Scientist: What kind of surface does this nanobody cover on the radical SAM protein from a Thermoprotei archaeon? Each chain is numbered sequentially, with no antibody numbering scheme.

The target sequence: MKGVVGVSHVSLSSIVEMPALVEEISQIQELDEKRWMGYQTGIETGSPRFIRKLMPFKPYPFKPEEWPEVVEEAFSISTENNWIPVAMLIVNLLGENEDDVVRTTKLVERLKDYKSLVIPFLYGP

The starting nanobody: EVQLVESGGGLVQPGGSLRLSCAASGSTKYLYTVAWYRQAPGKGRELVAGIIGPGNIDYADSVKGRFTISRDNAKNTLYLQMNSLRPEDTAVYYCAFGRRFTYDEDDFDYWGQGTLVTVSS

Backbone model:
């Protein structure tokens, strides 16, 4: 009942694929507005182009072009069930163009409506 | 399992209005994309309007400003309000619901049987 703080890692695609499991876990853990469960996850980029180029299976079973919507819906499902994503972004990726950065920025702005922590990580050799 | 039933089609004069309804049986909570398609005689099926995820609404250029898509989760029903109808809007209209965040026809999980809209004098 009490003492559940977080899950080690959960993919955002899994939350969208199996939202009933998220609901069931939330009920079993008796989560509510005063008791939330954190999980670690990766957004990496908000750009479908960049997902397709570097990590095309990241959104599986969804397609790379669906990735921004998958991310936002996972955050929505999480908020509804008192889960808090601690979500990583990778910045300064080699081969990232200006449109990729803009798409990531727009996605991050859309995510501000959900209880979450979005952490940028600087990519470097 | 979800079953979709369209209604509201019929014969209407140019400039008139119709409201299509698509009633869903079963839970549609996690069907993230909903759309209306239409198919005129001898033509391919085309997207008319759709909603992807929490709030992206899209319209075909030919219907922008005249048609309005809406979803009522309490009634489990998708609507298409069609105003200023033209003869070229004549088609069978289909609703579709899917778990994917795309308008690719192959990605929809459920389709209605269609309702005929005829715009003629």
């Amino acid at each position: 009942m009490k003492g559940v703080v977080g899950v080690s890692h959960v993919s955002l695609s899994s939350i969208v694929e199996m939202p009933a499991l998220v609901e069931e876990i939330s009920q079993i853990q008796e989560l509510d507005e005063k008791r939330w469960m954190g999980y670690q996850t990766g957004i990496e980029t908000g750009s479908p182009r960049f997902i397709r180029k570097l990590m095309p299976f990241k959104p599986y079973p969804f397609k790379p072009e669906e990735w921004p919507e998958v991310v936002e819906e996972a955050f929505s499902i999480s908020t509804e069930n008192n889960w808090i994503p601690v979500a990583m972004l990778i910045v300064n990726l080699l081969g990232e163009n200006e449109d990729d950065v803009v798409r990531t920025t727009k996605l991050v702005e859309r995510l501000k409506d959900y209880k979450s922590l979005v952490i940028p990580f600087l990519y470097g050799p | 399992e979800v079953q979709l039933v369209e209604s509201g089609g019929g014969l209407v004069q140019p400039g008139g209005s119709l409201r299509l309804s698509c009633a869903a049986s079963g839970s549609t909570k996690y069907l993230y994309t909903v759309a209306w398609y239409r198919q005129a005689p001898g033509k391919g099926r085309e997207l008319v309007a759709g909603i992807i995820g929490p709030g992206n609404i899209d319209y075909a250029d030919s219907v922008k400003g005249r048609f309005t898509i809406s979803r009522d989760n309490a009634k489990n029903t998708l609507y298409l309000q069609m105003n200023s109808l033209r003869p070229e809007d004549t088609a069978v209209y289909y609703c579709a619901f899917g778990r994917r965040f795309t308008y690719d026809e192959d990605d929809f999980d459920y389709w209605g049987q269609g309702t005929l809209v005829t715009v003629s004098s």

Colleague: It is mostly helical and rich in glutamates, including Glu23, Glu66, Glu69, Glu72 and Glu73. Among them lie the target's nonpolar Val16, Pro19 and Val70, while a neighboring loop supplies Phe62 and Lys63. All structures and outcomes here are computed rather than measured, with shifts in binding reflecting how a structure prediction model rates each variant's interface.

Scientist: What does Phe101His do in the binder's CDR3?

Colleague: It is predicted to bind far worse. Phe101 rests against the target's Val16, Phe62, Glu66, Glu69, Val70 and Glu73, and its backbone hydrogen-bonds to Glu66. With histidine, the binder has no reliable placement, perhaps because a smaller, more polar ring suits the patch's nonpolar center poorly.

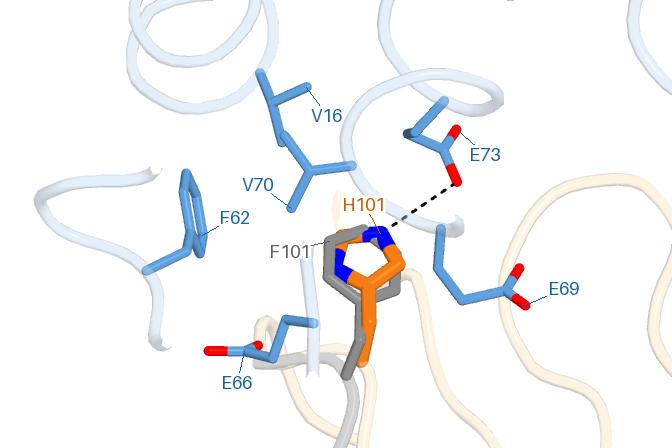
Phe101His is shown with the old side chain gray, the new one orange, and target residues including Val16, Phe62 and Val70 blue. Only one of the repeated predictions is pictured each time, with dashes for its possible hydrogen bonds; the description keeps to bonds found in a majority of the models.

Scientist: And Tyr32Leu, in CDR1?

Colleague: The modelled interface deteriorates sharply. Tyr32 lies against the target's Val16 and Glu73 and hydrogen-bonds to the Val16 backbone. Leucine keeps only the Glu73 contact, apparently lacking the reach to span both.

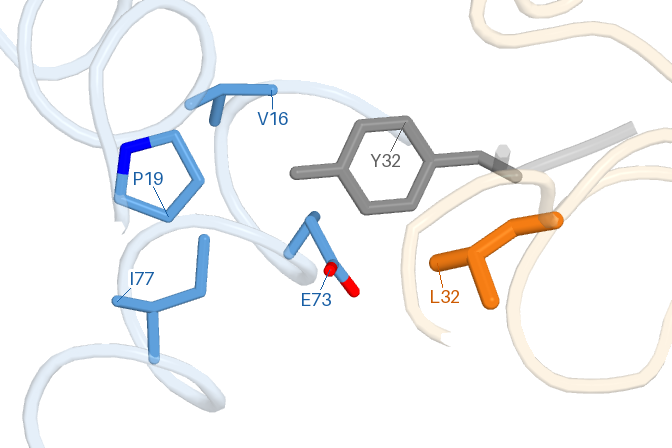
Tyr32Leu appears beside target Val16, Pro19, Glu73 and Ile77.

Scientist: How about Asp107Ser, in CDR3?

Colleague: Predicted binding is about the same, so the starting design stays. The salt bridge from Asp107 to the target's Lys63 disappears, as does the contact between binder Thr102 and target Glu66. That ion pair seems dispensable, as is common where water competes for the charges.

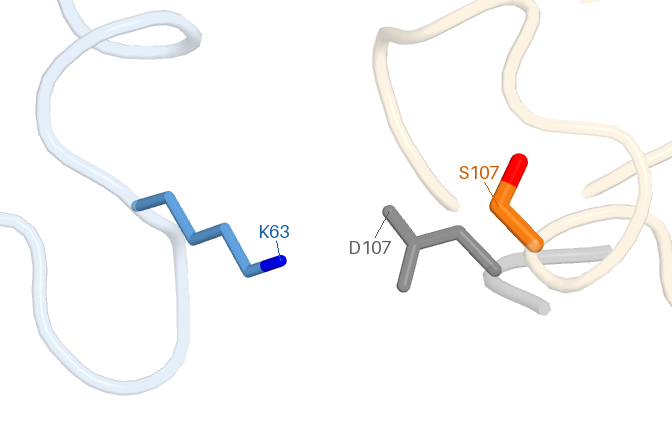
Asp107Ser is drawn with target Lys63.

Scientist: What happens with Phe101Leu?

Colleague: This is expected to be a much weaker binder. The ring's broad contacts give way to an uncertain binding arrangement. Since leucine is also nonpolar, hydrophobicity alone seems insufficient, and the ring's size and flatness probably matter.

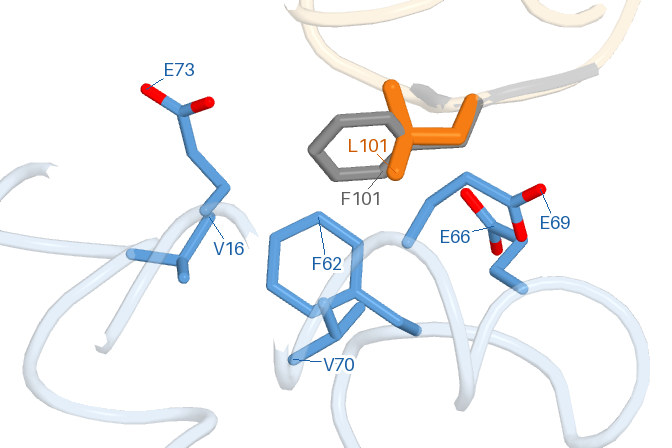
Phe101Leu is overlaid on the earlier pose, near target Val16, Phe62 and Val70.

Scientist: And the CDR3 pair Arg100Phe/Thr102His?

Colleague: Together they are computed to be strongly unfavorable. Arg100 hydrogen-bonds to the backbone of target Pro61 and leans on Phe62 and Glu66, while binder Thr102 also touches that glutamate. The variant has no dependable pose, and this pair alone cannot show which change is responsible.

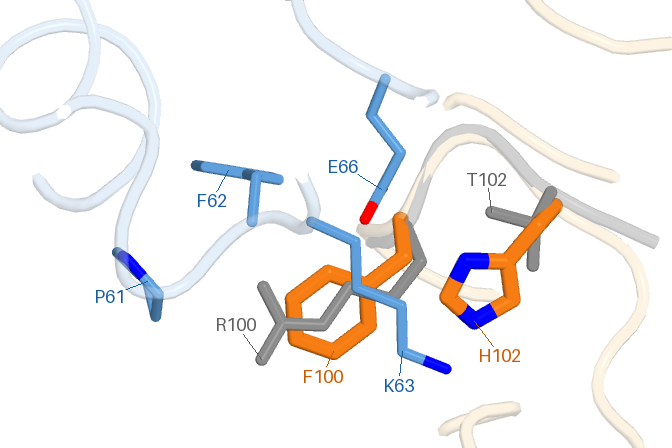
Arg100Phe/Thr102His is shown with target Pro61, Phe62, Lys63 and Glu66.

Scientist: What about Pro54Arg, in CDR2?

Colleague: The modelled interface improves, making this the best design so far. Proline simply sits against the target's Glu72. Arginine keeps that contact and adds a salt bridge to Glu73 and a hydrogen bond to Ser76, so a long, positive side chain appears to suit this acidic helix. The gain comes even though binder Asp104 loses its salt bridge to target Lys63, and binder Arg100 now lies near that lysine's like charge.

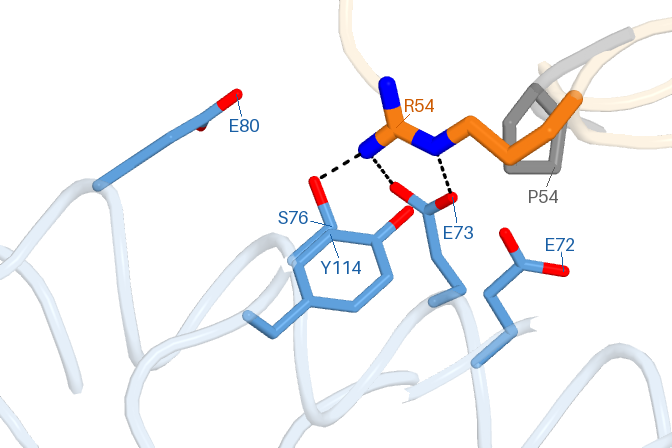
Pro54Arg appears among target Glu72, Glu73, Ser76, Glu80 and Tyr114.

Scientist: With Arg54 carried forward, what does Tyr30Lys/Phe101Tyr do?

Colleague: It is predicted to bind much worse. In CDR1, Tyr30 covers the target's Pro19 and Ile77 and hydrogen-bonds to Glu23, whereas lysine finds no lasting partner. Tyr101 keeps the phenylalanine's contacts except target Glu73. Binder Lys29 also loses its salt bridge to target Glu23, and binder Tyr32 its packing against Val16 and Glu73. New contacts from CDR2 to the target's Glu72, Ser76 and Glu80 do not compensate. CDR1 seems to loosen, though neither change can be blamed alone.

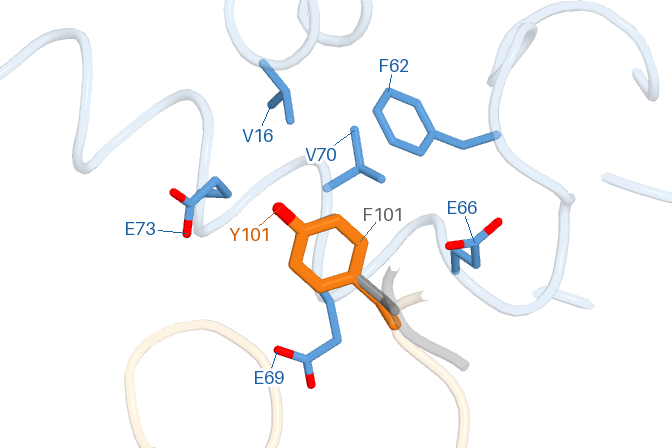
The Phe101Tyr change is drawn with target Val16, Phe62, Val70 and Glu73.

Scientist: What does Arg100Phe do by itself?

Colleague: The modelled interface holds about level, and the change is not kept. In the best design so far, Arg100 touches the target's Phe62 and forms a salt bridge with Glu66, but sits near Lys63. Phenylalanine lies against target Pro61, Phe62 and Glu66, and binder Asp104 regains its bridge to Lys63, so losses and gains may cancel. This casts suspicion on Thr102His in the earlier pair, although that variant lacks Arg54.

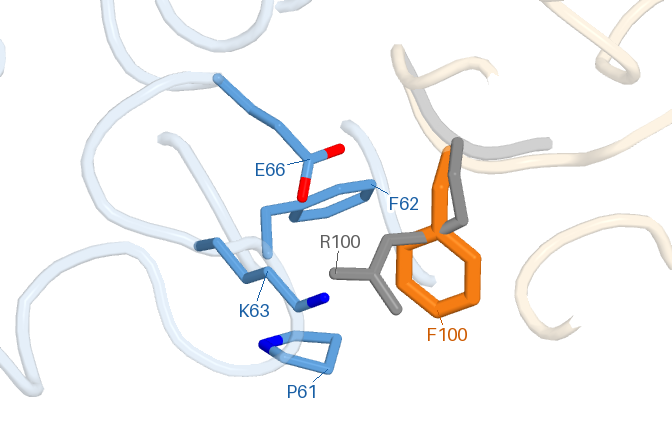
Arg100Phe is shown beside target Pro61, Phe62, Lys63 and Glu66.

Scientist: How does Arg54His/Phe101Ile fare?

Colleague: A far weaker binder is expected. The pair removes both the arginine that reaches target Glu73 and Ser76 and the ring that covers Val16, Phe62 and Val70. No trustworthy pose emerges, and either loss could contribute.

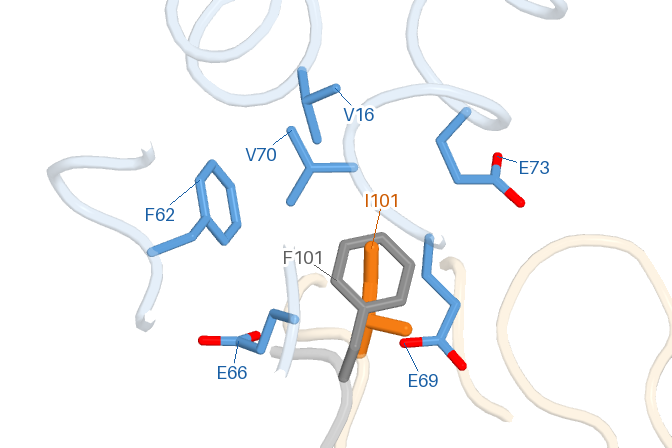
The Phe101Ile change appears with target Val16, Phe62, Glu66 and Val70.

Scientist: And Arg54Glu?

Colleague: That is computed to be highly unfavorable, with no settled placement for the binder. A negative charge replaces the positive one beside the target's Glu72 and Glu73, plausibly turning attraction into repulsion.

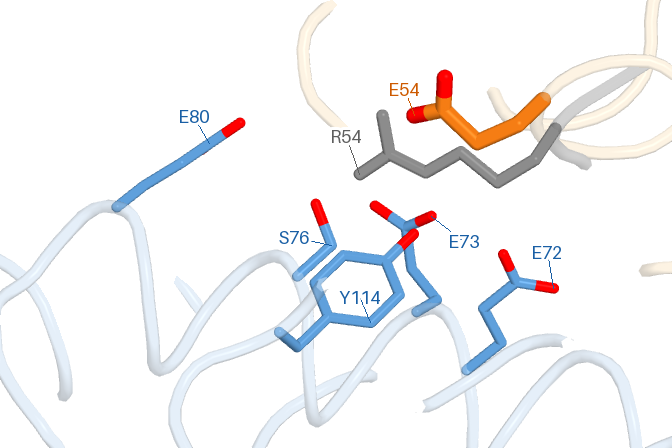
Arg54Glu is overlaid on the earlier pose, beside target Glu72, Glu73 and Ser76.

Scientist: What about Phe101Arg?

Colleague: The modelled interface deteriorates severely, and the arginine's contacts cannot be assigned with confidence. Although target glutamates border this position, the phenylalanine also covers Val16, Phe62 and Val70. Burying a charge against those nonpolar groups is probably costly.

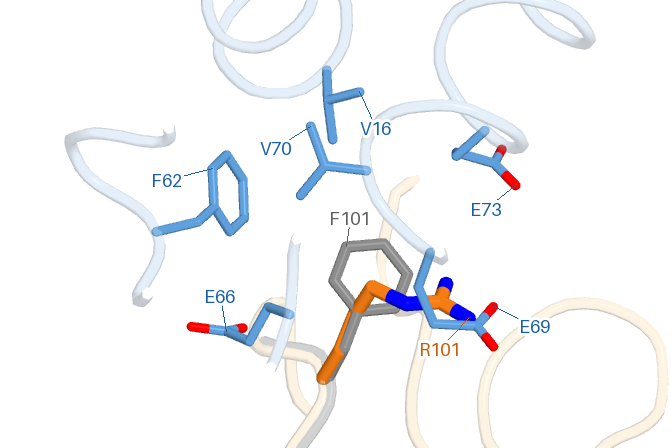
Phe101Arg is placed on the earlier pose, among target Val16, Phe62, Glu66, Glu69, Val70 and Glu73.

Scientist: What comes of Asn56Tyr, in CDR2?

Colleague: It is predicted to bind about equally well, so Asn56 stays. The asparagine hydrogen-bonds to the target's Glu69. Tyrosine instead rests against Glu69 and Arg110 and hydrogen-bonds to the latter, while binder Asp104 recovers its bridge to target Lys63. Extra contacts need not yield a better prediction.

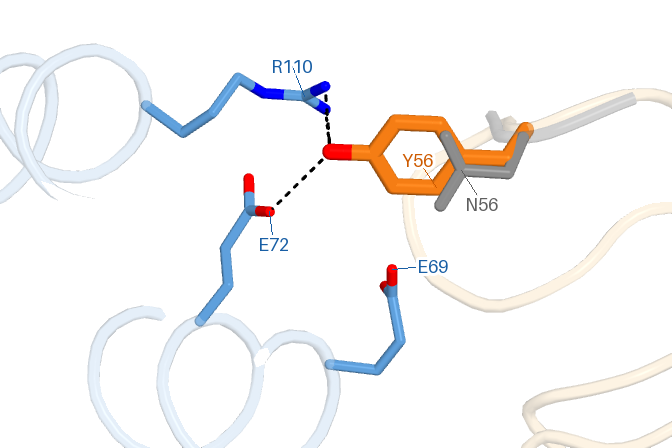
Asn56Tyr is drawn with target Glu69, Glu72 and Arg110.

Scientist: And Tyr32Phe/Asp104Arg, across CDR1 and CDR3?

Colleague: This is expected to be a stronger binder, and it becomes the best design so far. Phe32 still lies against the target's Val16 and Glu73, without tyrosine's hydrogen bond. Asp104 only grazes target Lys63, Arg104 has no persistent partner, and binder Asp107 loses its bridge to that lysine. The contacts do not explain the gain. A more positive binder may suit this acidic surface, or a less polar ring may be easier to bury, but the effects cannot be separated.

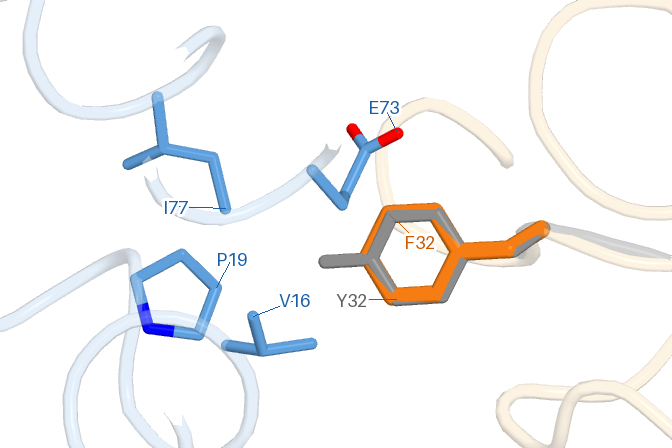
The Tyr32Phe change appears beside target Val16, Pro19, Glu73 and Ile77.

Scientist: Keeping both of those, what does Thr28Ile do in CDR1?

Colleague: It is computed to be roughly neutral and is not adopted. Neither side chain engages the target consistently. A hydrogen bond appears between binder Arg99 and the backbone of target Glu17, without evident benefit.

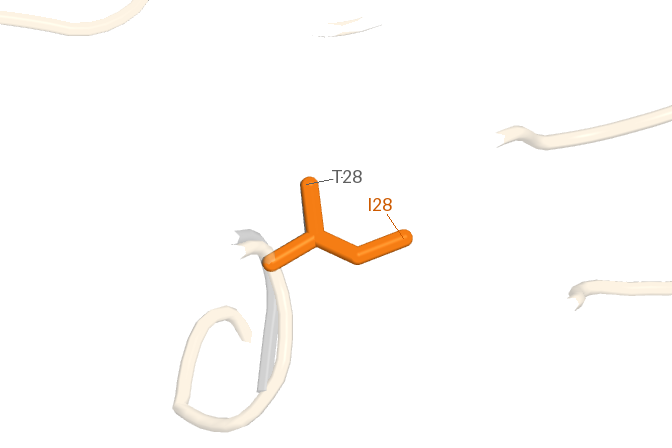
Thr28Ile is shown with no target residue near enough to draw.

Scientist: How about Tyr30Ile/Thr102Val?

Colleague: That variant is predicted to bind worse. Ile30 still touches the target's Pro19 but gives up tyrosine's contacts with Glu23 and Ile77, including the hydrogen bond. Binder Lys29 also loses a salt bridge to target Glu80. Val102 meets target Glu66 as threonine does, so the visible losses are in CDR1, though a cost from valine cannot be excluded.

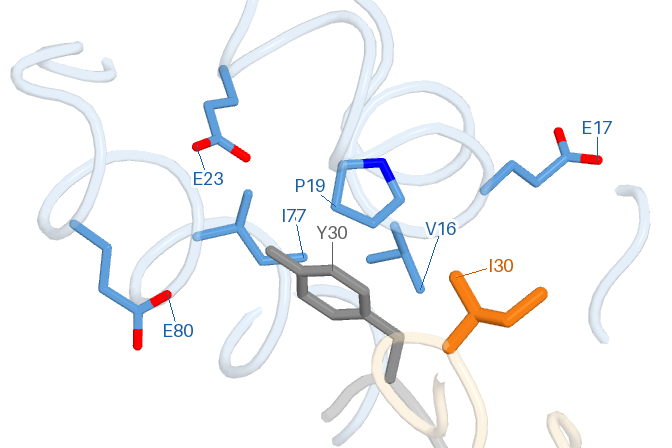
The Tyr30Ile change is drawn with target Pro19, Glu23, Ile77 and Glu80.

Scientist: And Tyr30His/Arg54Phe?

Colleague: The modelled interface deteriorates greatly, leaving the binder's position uncertain. Histidine may fall short of tyrosine's span across target Pro19, Glu23 and Ile77, and phenylalanine cannot reproduce arginine's polar bonds to Glu73 and Ser76. Their separate costs are unknown.

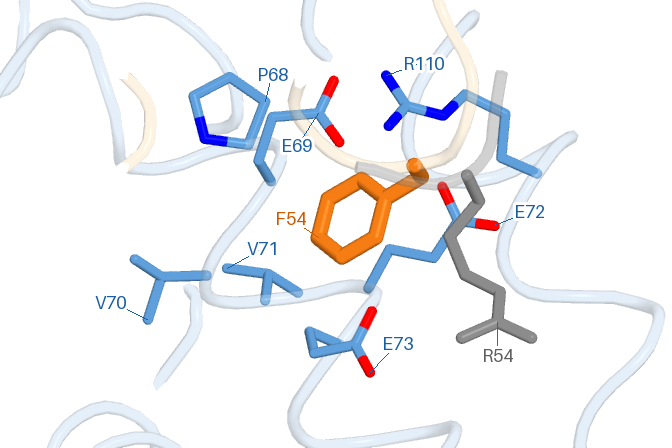
The Arg54Phe change is overlaid on the earlier pose, near target Glu69, Glu72, Glu73 and Arg110.

Scientist: What does Phe32Trp do?

Colleague: Expected binding is essentially unchanged, so Phe32 stays. Tryptophan keeps the contacts with the target's Val16 and Glu73, reaches Ile77 and hydrogen-bonds to Glu73. Binder Arg99 also bonds to the backbone of target Glu17. Alongside tyrosine, phenylalanine and leucine, this suggests that an aromatic ring matters more here than any particular hydrogen bond.

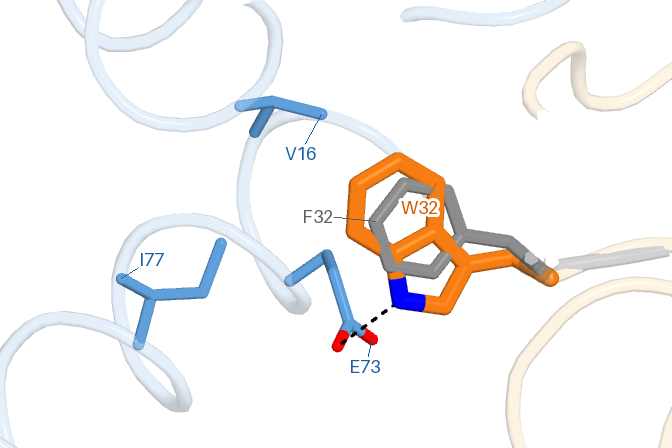
Phe32Trp appears with target Val16, Glu73 and Ile77.

Scientist: Which design comes out best overall?

Colleague: The one carrying Tyr32Phe/Pro54Arg/Asp104Arg. It is predicted to bind far better than the starting nanobody, with a confidently modelled interface.

Its sequence: EVQLVESGGGLVQPGGSLRLSCAASGSTKYLFTVAWYRQAPGKGRELVAGIIGRGNIDYADSVKGRFTISRDNAKNTLYLQMNSLRPEDTAVYYCAFGRRFTYREDDFDYWGQGTLVTVSS

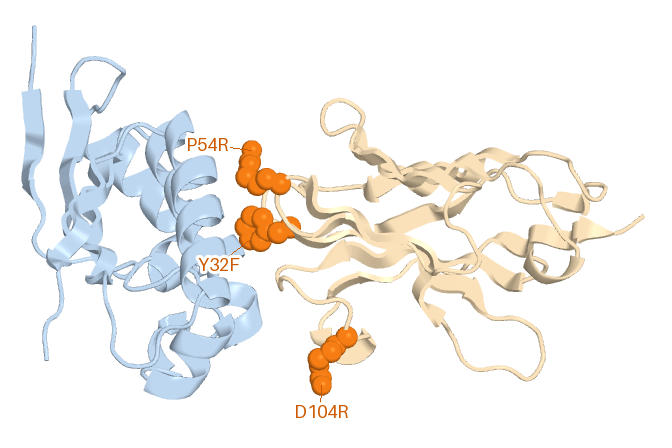
The whole final complex shows the target in pale blue and the binder in pale orange, with the side chains changed by Tyr32Phe/Pro54Arg/Asp104Arg as orange spheres.

Scientist: So what does this target want from a binder?

Colleague: The predictions favor aromatic rings on its nonpolar patches and positive charges beside its glutamates. Binder position 101 prefers phenylalanine over target Val16, Phe62 and Val70. Binder position 32 accepts phenylalanine, tyrosine or tryptophan, and position 54 favors arginine reaching target Glu73 and Ser76. The binder's Tyr30 also looks worth keeping, along with the salt bridges of neighboring Lys29, although that evidence comes only from paired changes.

Binder positions 28, 56, 100 and 107 tolerate the single changes tried, and Arg104 is favored as part of a pair. The predictions argue against leucine at 32, a negative charge at 54, and a smaller or charged side chain at 101, however acidic its surroundings.